# Tuning a nanobody against a fibronectin type III domain

The starting design was a 114-residue nanobody (VHH) modelled against a fibronectin type III domain protein from Archangiaceae.

Target sequence: MDNLGPTVAITSPANGSSVFLSTAIQATAADNNAVTQVVFYDGATVIGTDTSAPYSLNWSTLFVSKGQHTLTARATDSAGNVTTSAPVVVTVH

Starting nanobody: QVQLVESGGGLVQAGGSLRLSCAASGSDLSLYDTGWYRQAPGKQRELVAAISRRGRLKYADSVKGRFTLSRDNAKNTVYLQMNSLKPEDTAVYYCNVPSLGPYWGQGTQVTVSS

The two are predicted to dock like this:
Amino acid sequence: MDNLGPTVAITSPANGSSVFLSTAIQATAADNNAVTQVVFYDGATVIGTDTSAPYSLNWSTLFVSKGQHTLTARATDSAGNVTTSAPVVVTVH
Amino acid sequence: QVQLVESGGGLVQAGGSLRLSCAASGSDLSLYDTGWYRQAPGKQRELVAAISRRGRLKYADSVKGRFTLSRDNAKNTVYLQMNSLKPEDTAVYYCNVPSLGPYWGQGTQVTVSS
């Protein structure tokens, strides 16, 4: 393990939760090299980018389909290593 | 701090028209999705029309063809033009920017008489 990528996790919303109108999506990311960005995804679609902690996105669901959506966060460090978080599944009403 | 003020409601006869305004201060509406909602007494609040930050529009089926939503970025204002009004359109109308929170103002009353 000579070259470690960043750690990243979505801390809010909780897996299995429901979203109406909007939610704050929050993530933690850490690395022994500086974390340079966190990119938030709904499935394959980029929904926002944050370049400084605390990493967050206010996500509006007015134009998002109802039903289940899978959220991930991808962190990049200063060495260019990329890590994707565990998925968080939410239901948009 | 973002503040939203609804105006333009009133009493109108069926078949008439009204234009509602949602004027914003403290933030630029073009950065966000904005929705118009309505609530009649004893009923749940329902989405009437919405505009995305990129200008995409959607309407409830009950108002398609009669209501038109627009945004004037220079005035930081979203409008709801309501034509061919019916008594079932009677409600308090609210605007809301969901990504800025679940805050609802007092709204503007629309009353359509037969």
């Amino acid at each position: 393990m000579d070259n470690l990528g960043p750690t990243v996790a979505i801390t809010s919303p909780a897996n299995g939760s429901s979203v109406f109108l909007s939610t704050a999506i929050q993530a933690t990311a850490a690395d022994n090299n500086a974390v340079t960005q966190v990119v938030f995804y709904d499935g394959a679609t980029v929904i926002g980018t944050d370049t400084s902690a605390p990493y967050s996105l206010n996500w509006s669901t007015l134009f998002v389909s109802k039903g289940q959506h899978t959220l991930t966060a991808r962190a990049t460090d200063s060495a260019g290593n990329v890590t994707t978080s565990a998925p968080v599944v939410v239901t948009v009403h | 701090q973002v503040q939203l003020v609804e105006s333009g409601g009133g009493l109108v006869q069926a078949g008439g028209s009204l234009r509602l305004s949602c004027a914003a201060s403290g933030s630029d509406l073009s950065l966000y999705d904005t929705g118009w909602y309505r609530q009649a007494p004893g009923k749940q609040r329902e989405l009437v029309a919405a505009i995305s930050r990129r200008g995409r529009l959607k309407y409830a089926d009950s108002v398609k063809g009669r209501f038109t939503l627009s945004r004037d970025n220079a005035k930081n204002t979203v409008y709801l033009q309501m034509n061919s009004l019916k008594p079932e359109d009677t409600a308090v109308y609210y605007c809301n920017v969901p990504s800025l929170g679940p805050y609802w103002g007092q709204g503007t009353q629309v009353t359509v008489s037969s």

Residues are numbered sequentially along each chain, not by an antibody scheme, and belong to the nanobody unless labelled as the target's. All structures and outcomes were computed, not measured, with each edit's effect inferred from the predicted interface.

The nanobody sat against a hydrophobic patch formed by target loop residues L21, L62 and F63. In CDR2, A50, S52, R56 and K58 surrounded target F63, and K58 hydrogen-bonded to the backbone of target L62. In CDR1, D33 touched target L62 and F63 and hydrogen-bonded to target S60. In CDR3, P98 lay against target L21 and L62, its backbone bonded to target S22. Framework residues Y37 and L47 met target L21 and L62, respectively.

Each round edited the parent, meaning the best design so far, and was compared with it.

## Round 1

G35→I + I51→V + S99→D decreased predicted affinity sharply. G35 had only grazed target L62, I51 target F63, and S99 target S22, N58 and S60. The variant could not be placed reliably, and these faint contacts do not explain why. The starting design remained the parent.

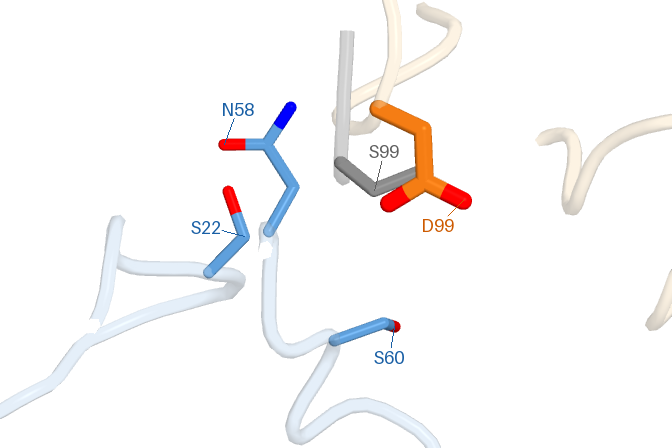
S99→D beside target S22, N58 and S60, with the old side chain gray, the new one orange and target residues blue. Each close-up shows one of several predicted models, with close polar atoms joined by dashes; the text counts only contacts that most of the models share.

## Round 2

N96→V produced a large increase in predicted affinity. This CDR3 asparagine had made no consistent contact, whereas valine rested against target L21. Y37 also gained target F20 and L62, and P98 gained target S60, although L47 lost target L62. A small nonpolar side chain probably suited the neighbouring leucine better than a polar amide did. This variant became the parent.

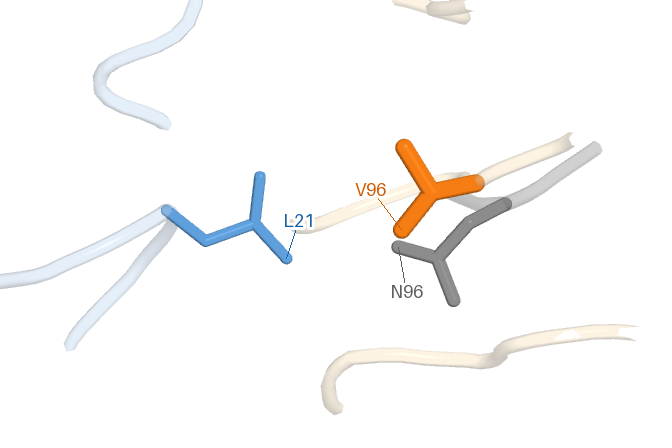
N96→V beside target L21.

## Round 3

L57→K left predicted affinity essentially unchanged. Leucine and lysine alike only brushed target F63, suggesting that this CDR2 position was peripheral enough to accept a charge. The edit was not kept.

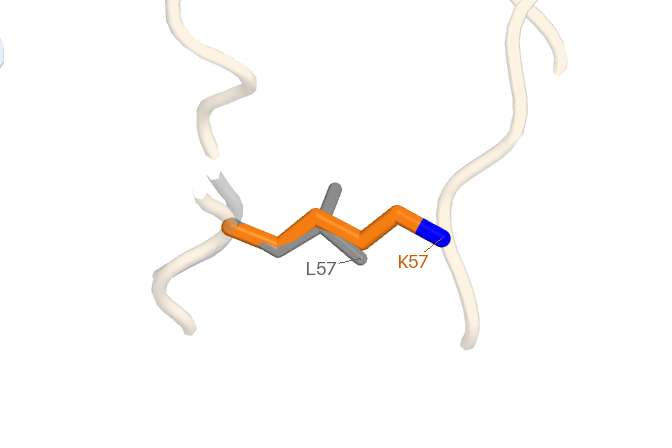
L57→K, with no target residue close enough to draw.

## Round 4

With I51→S + R56→W + P102→F, predicted affinity decreased. Tryptophan, despite its size, barely reached target F63, against which arginine had packed. Positions 51 and 102 stayed marginal. Framework R45 gained target F20, and L47 and A50 gained target L62, but D33 and Y37 lost that leucine. D33 also lost its hydrogen bond to target S60, a plausible part of the cost. The parent was retained.

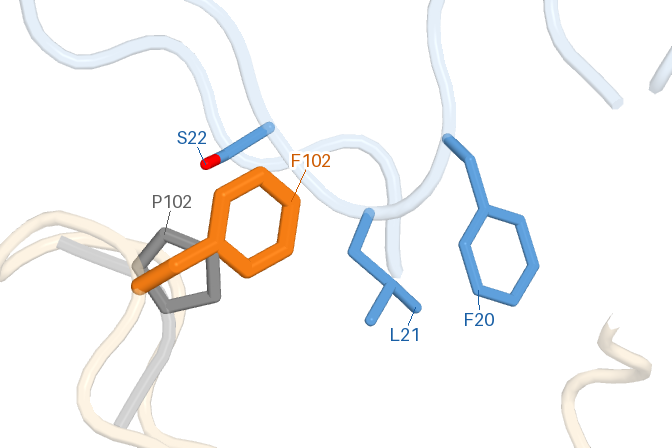
P102→F near target F20, L21 and S22.

## Round 5

D33→S + G35→K + S52→G + S99→D brought a steep decrease in predicted affinity, and no dependable pose emerged. The edits altered D33's link to target S60, S52's contact with target F63, and S99, which in this parent bonded to the backbone of target N58. A buried lysine near target L62 could also have been costly. None was kept.

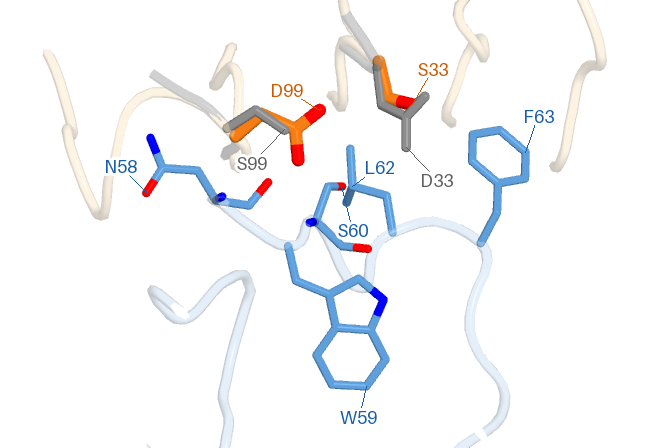
D33→S and S99→D, overlaid on the parent's pose, near target N58, S60, L62 and F63.

## Round 6

Predicted affinity decreased greatly after T34→V + P98→F + S99→G. T34 had been at the fringe of target L62, but P98 had nestled among target L21, S60 and L62, where phenylalanine may not have fitted. Glycine also removed the hydroxyl at 99. With no trustworthy pose, the causes could not be separated, and the parent stood.

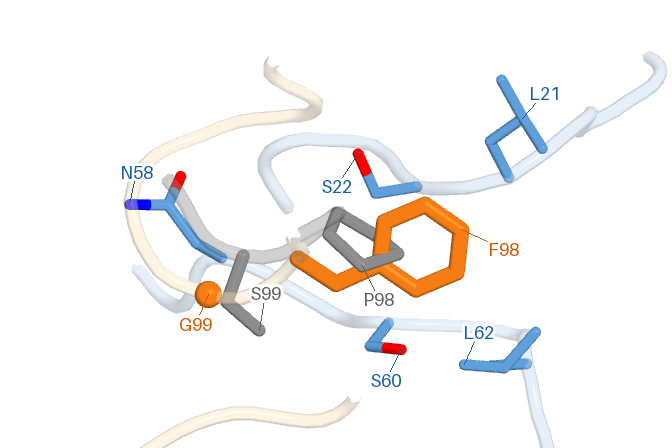
P98→F and S99→G near target L21, S22, N58, S60 and L62.

## Round 7

R56→Q made no appreciable difference to predicted affinity. Glutamine lay against target F63 as arginine had, although Y37 lost target F20. The contact apparently did not need a positive charge. The parent was unchanged.

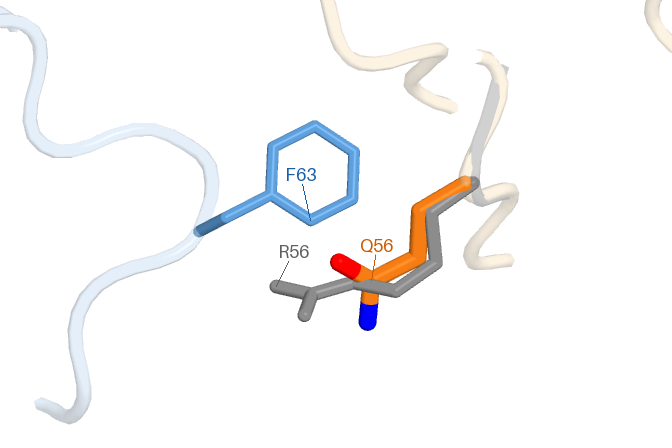
R56→Q beside target F63.

## Round 8

R56→H + L57→R + P98→R + P102→H decreased predicted affinity severely, leaving the pose uncertain. R56 had packed against target F63, while 57 and 102 were peripheral. Arginine at 98 may have forced a long, charged side chain between target L21 and L62. The set was discarded.

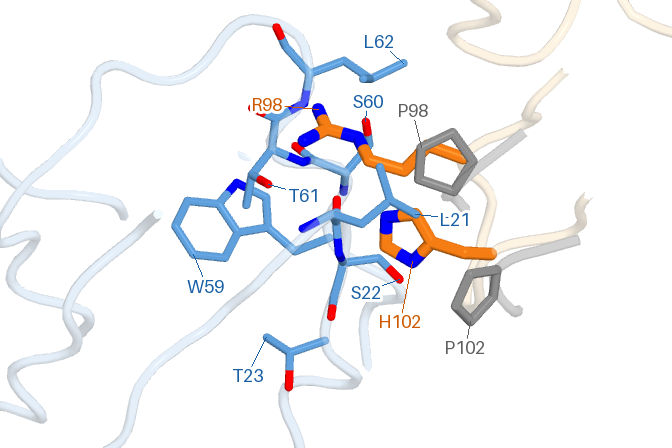
P98→R and P102→H, overlaid on the parent's pose, near target L21, S22, S60 and L62.

## Round 9

A large decrease in predicted affinity followed A50→L + S52→T + P98→A. No pose was convincing. Alanine at 98 was unlikely to be too bulky, though it gave up proline's ring beside target L21 and L62. The branched residues at 50 and 52 might instead have crowded target F63. The parent was kept.

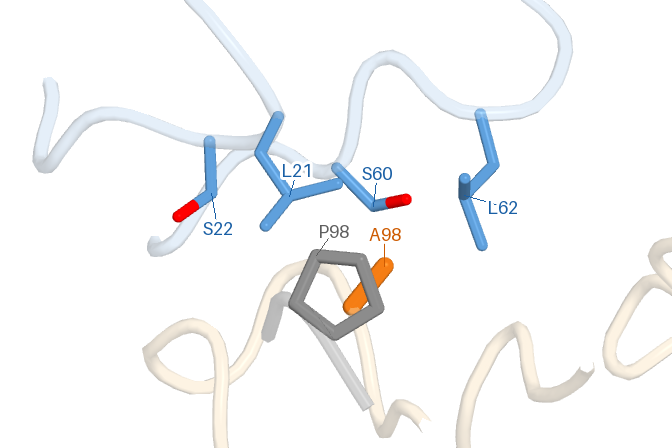
P98→A, overlaid on the parent's pose, near target L21, S22, S60 and L62.

## Round 10

For D33→I + I51→V + K58→Y + P98→W, predicted affinity decreased drastically and the binding mode was unresolved. The edits removed the side chains that hydrogen-bonded to target S60 (D33) and the target L62 backbone (K58), and put an indole into proline's compact site. Any of these could have mattered, and none was carried forward.

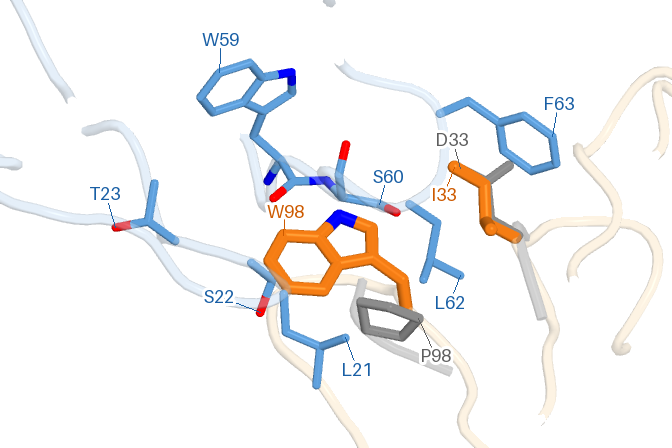
P98→W and D33→I, overlaid on the parent's pose, near target L21, S22, S60, L62 and F63.

## Round 11

S52→H + R56→Q + P98→G increased predicted affinity. The pose shifted, with H52 meeting both target L62 and F63 and Q56 staying on F63. G98 gave up proline's packing, but its backbone bonded to target N58 as well as S22. Y37 gained hydrogen bonds to the backbone of target L21 and H93, and D33 reached target L21. D33 and A50 lost target F63, and Y37 lost target L62.

Since R56→Q alone had been neutral, histidine's broader contact, glycine's flexibility or both probably helped. All three edits entered the new parent.

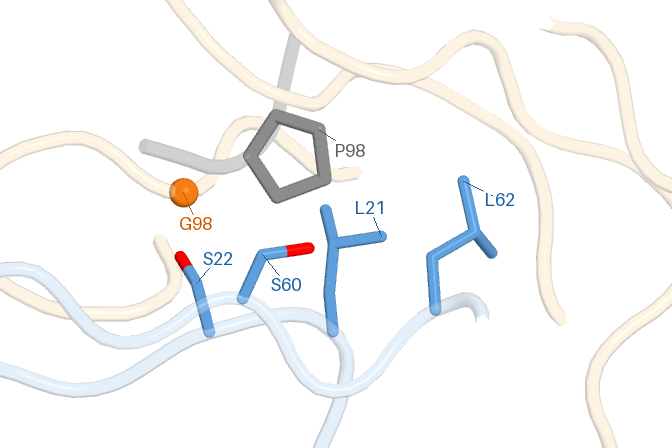
P98→G near target L21, S22, S60 and L62.

## Round 12

Predicted affinity decreased steeply with D33→R + L57→H + K58→F, and the complex could not be modelled with confidence. Position 57 was peripheral, but arginine reversed the charge beside target S60, and phenylalanine could not donate lysine's hydrogen bond to the target L62 backbone. The parent stayed.

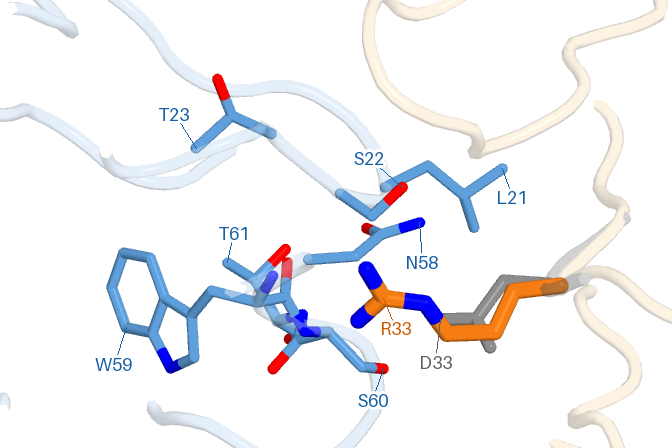
D33→R, overlaid on the parent's pose, near target L21, S22, N58 and S60.

## Round 13

Y32→W + R53→Y + S99→N decreased predicted affinity. In CDR1, W32 spread over target T23, A24 and N58, and the backbones of L31 and D33 gained hydrogen bonds. However, R53 in CDR2 had bonded to target N58 through both that residue's side chain and its backbone, whereas tyrosine merely leaned on it. Positions 98 and 99 also lost their bonds to target N58, and Y37 its bond to target L21. The added packing apparently did not compensate, and the variant was dropped.

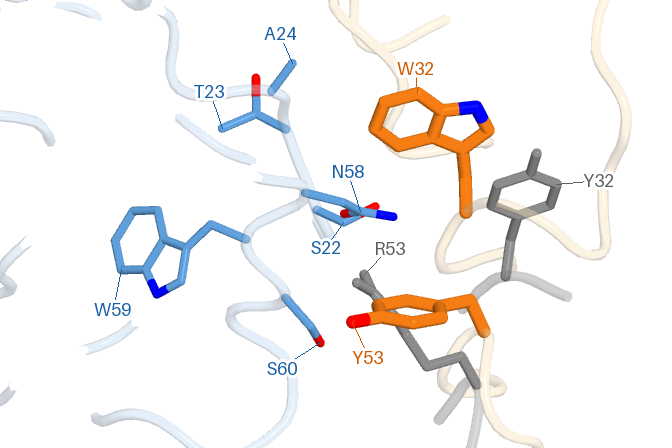
R53→Y and Y32→W near target T23, A24, N58 and S60.

## Round 14

H52→S + R53→N + V96→N + L100→P caused a large decrease in predicted affinity. Serine lost histidine's packing on target L62 and F63, and N53 no longer reached target N58. N96 still touched target L21, but reversed the favourable edit of round 2. P100 made no lasting contact, and G98 lost both backbone bonds, although S99 gained contacts with target S22 and T23. The parent was retained.

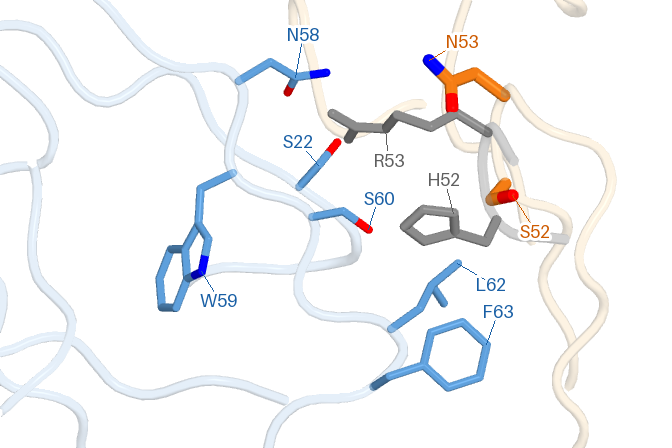
R53→N and H52→S near target N58, S60, L62 and F63.

## Round 15

After D33→Y + R53→A + G98→L, predicted affinity decreased heavily and no reliable pose remained. All three original residues had made hydrogen bonds: D33 to target S60, R53 to target N58, and G98 to target S22 and N58. The larger residues at 33 and 98 may also have caused crowding. The edits were set aside.

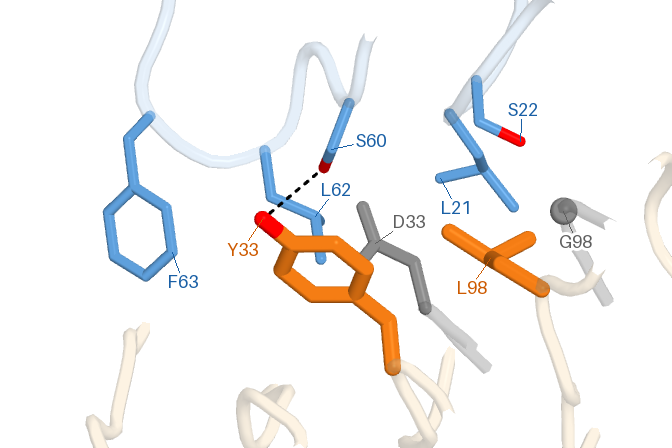
D33→Y and G98→L near target L21, S22, S60 and L62.

## Round 16

D33→N + R53→N + G98→L also decreased predicted affinity greatly, again without a credible pose. Milder, polar replacements facing target S60 and N58 did not rescue the design. The shared leucine at 98 was a suspect, but both variants also lacked D33 and R53. The parent held.

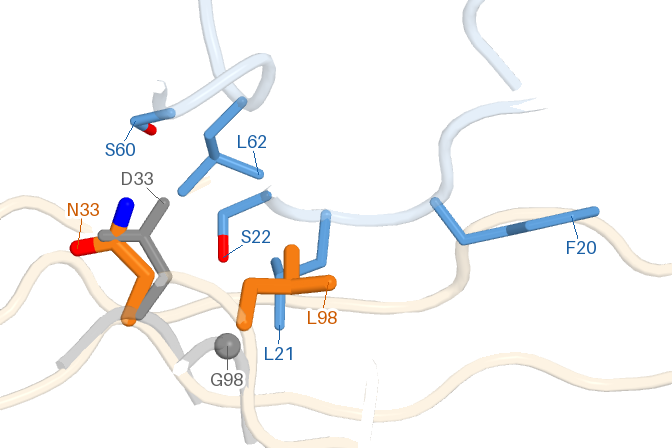
D33→N and G98→L, overlaid on the parent's pose, near target L21, S22, S60 and L62.

## Round 17

L57→K + S99→K + L100→P + G101→L increased predicted affinity. L100 had only skimmed target T23 and A24. Proline packed against both and against target N58, with backbone hydrogen bonds to target S22 and T23. L101 added contact with target T23, while both lysines stayed marginal. Positions 98 and 99 lost their backbone bonds, and R53 kept only its bond to the backbone of target N58.

CDR3 thus moved its grip along the target strand. Proline had made no such contacts in round 14, so its fit probably depended on the surrounding sequence. This variant became the parent.

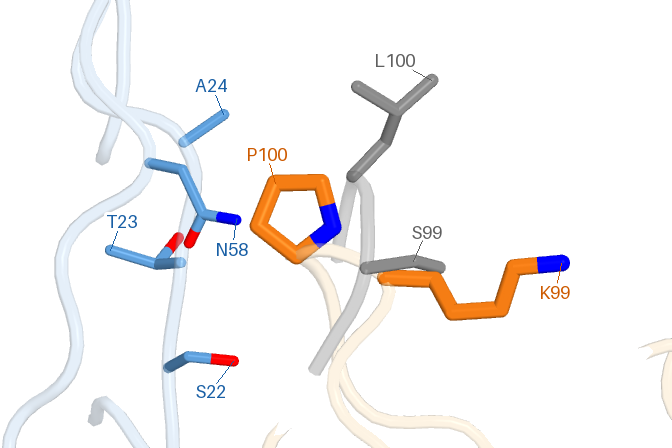
L100→P and S99→K near target S22, T23, A24 and N58.

## Round 18

With A50→I + H52→F + K99→D + L101→V, predicted affinity decreased sharply and the pose became uncertain. A50 had touched target L62, H52 target F63 and L101 target T23. Isoleucine may have been too large at 50, as leucine may have been in round 9. Aspartate at 99 had also accompanied large decreases in rounds 1 and 5, though never alone. The parent was kept.

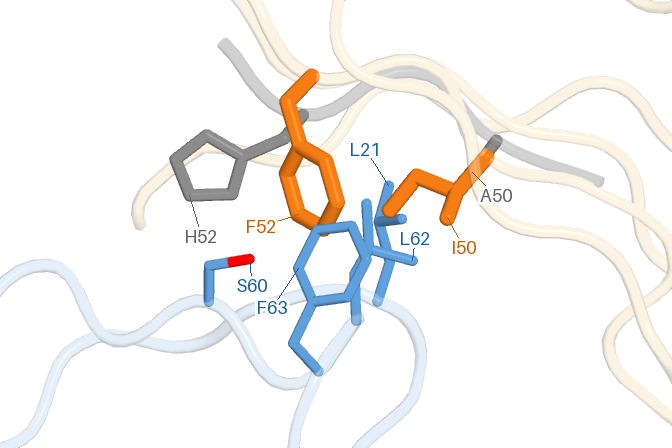
A50→I and H52→F, overlaid on the parent's pose, near target L21, S60, L62 and F63.

## What this target wants from a binder

The best design came from round 17 and carried S52→H + R56→Q + L57→K + N96→V + P98→G + S99→K + L100→P + G101→L. Its interface was modelled confidently, with predicted affinity far above that of the start.

Final nanobody: QVQLVESGGGLVQAGGSLRLSCAASGSDLSLYDTGWYRQAPGKQRELVAAIHRRGQKKYADSVKGRFTLSRDNAKNTVYLQMNSLKPEDTAVYYCVVGKPLPYWGQGTQVTVSS

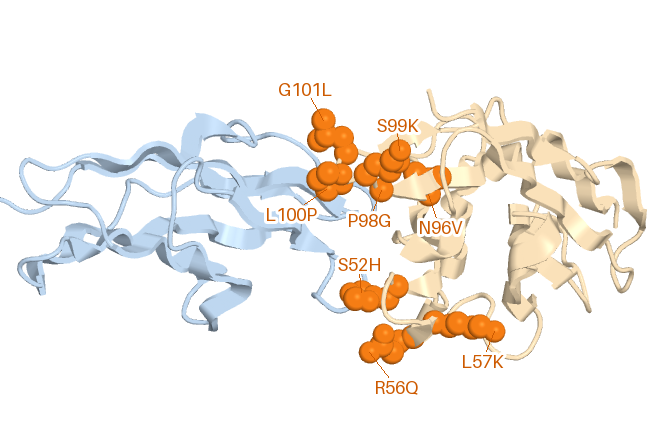
The final complex, with the target pale blue, the nanobody pale orange and side chains that differ from the start as orange spheres.

The predictions favour close nonpolar contact with the target's hydrophobic loops. Valine at 96 against target L21 was the only gain traced to a single edit. L47 and a small A50 covered target L62, while H52, Q56 and K58 surrounded target F63. The framework aromatics Y37 and W104 met target F20.

They also favour retaining the hydrogen-bonding side chains: D33 to target S60, and Y37, R53 and K58 to the target backbone at L21 and H93, N58, and L62, respectively. In CDR3, the preferred combination was glycine at 98 with proline and leucine at 100 and 101, lying along target S22 to A24. Position 57 tolerated leucine or lysine, and 56 arginine or glutamine.

The predictions argue against bulk at 35, 50 or 98, aspartate at 99, and replacing D33, R53 or K58. These cautions all come from combined edits, so the contribution of each remains an inference.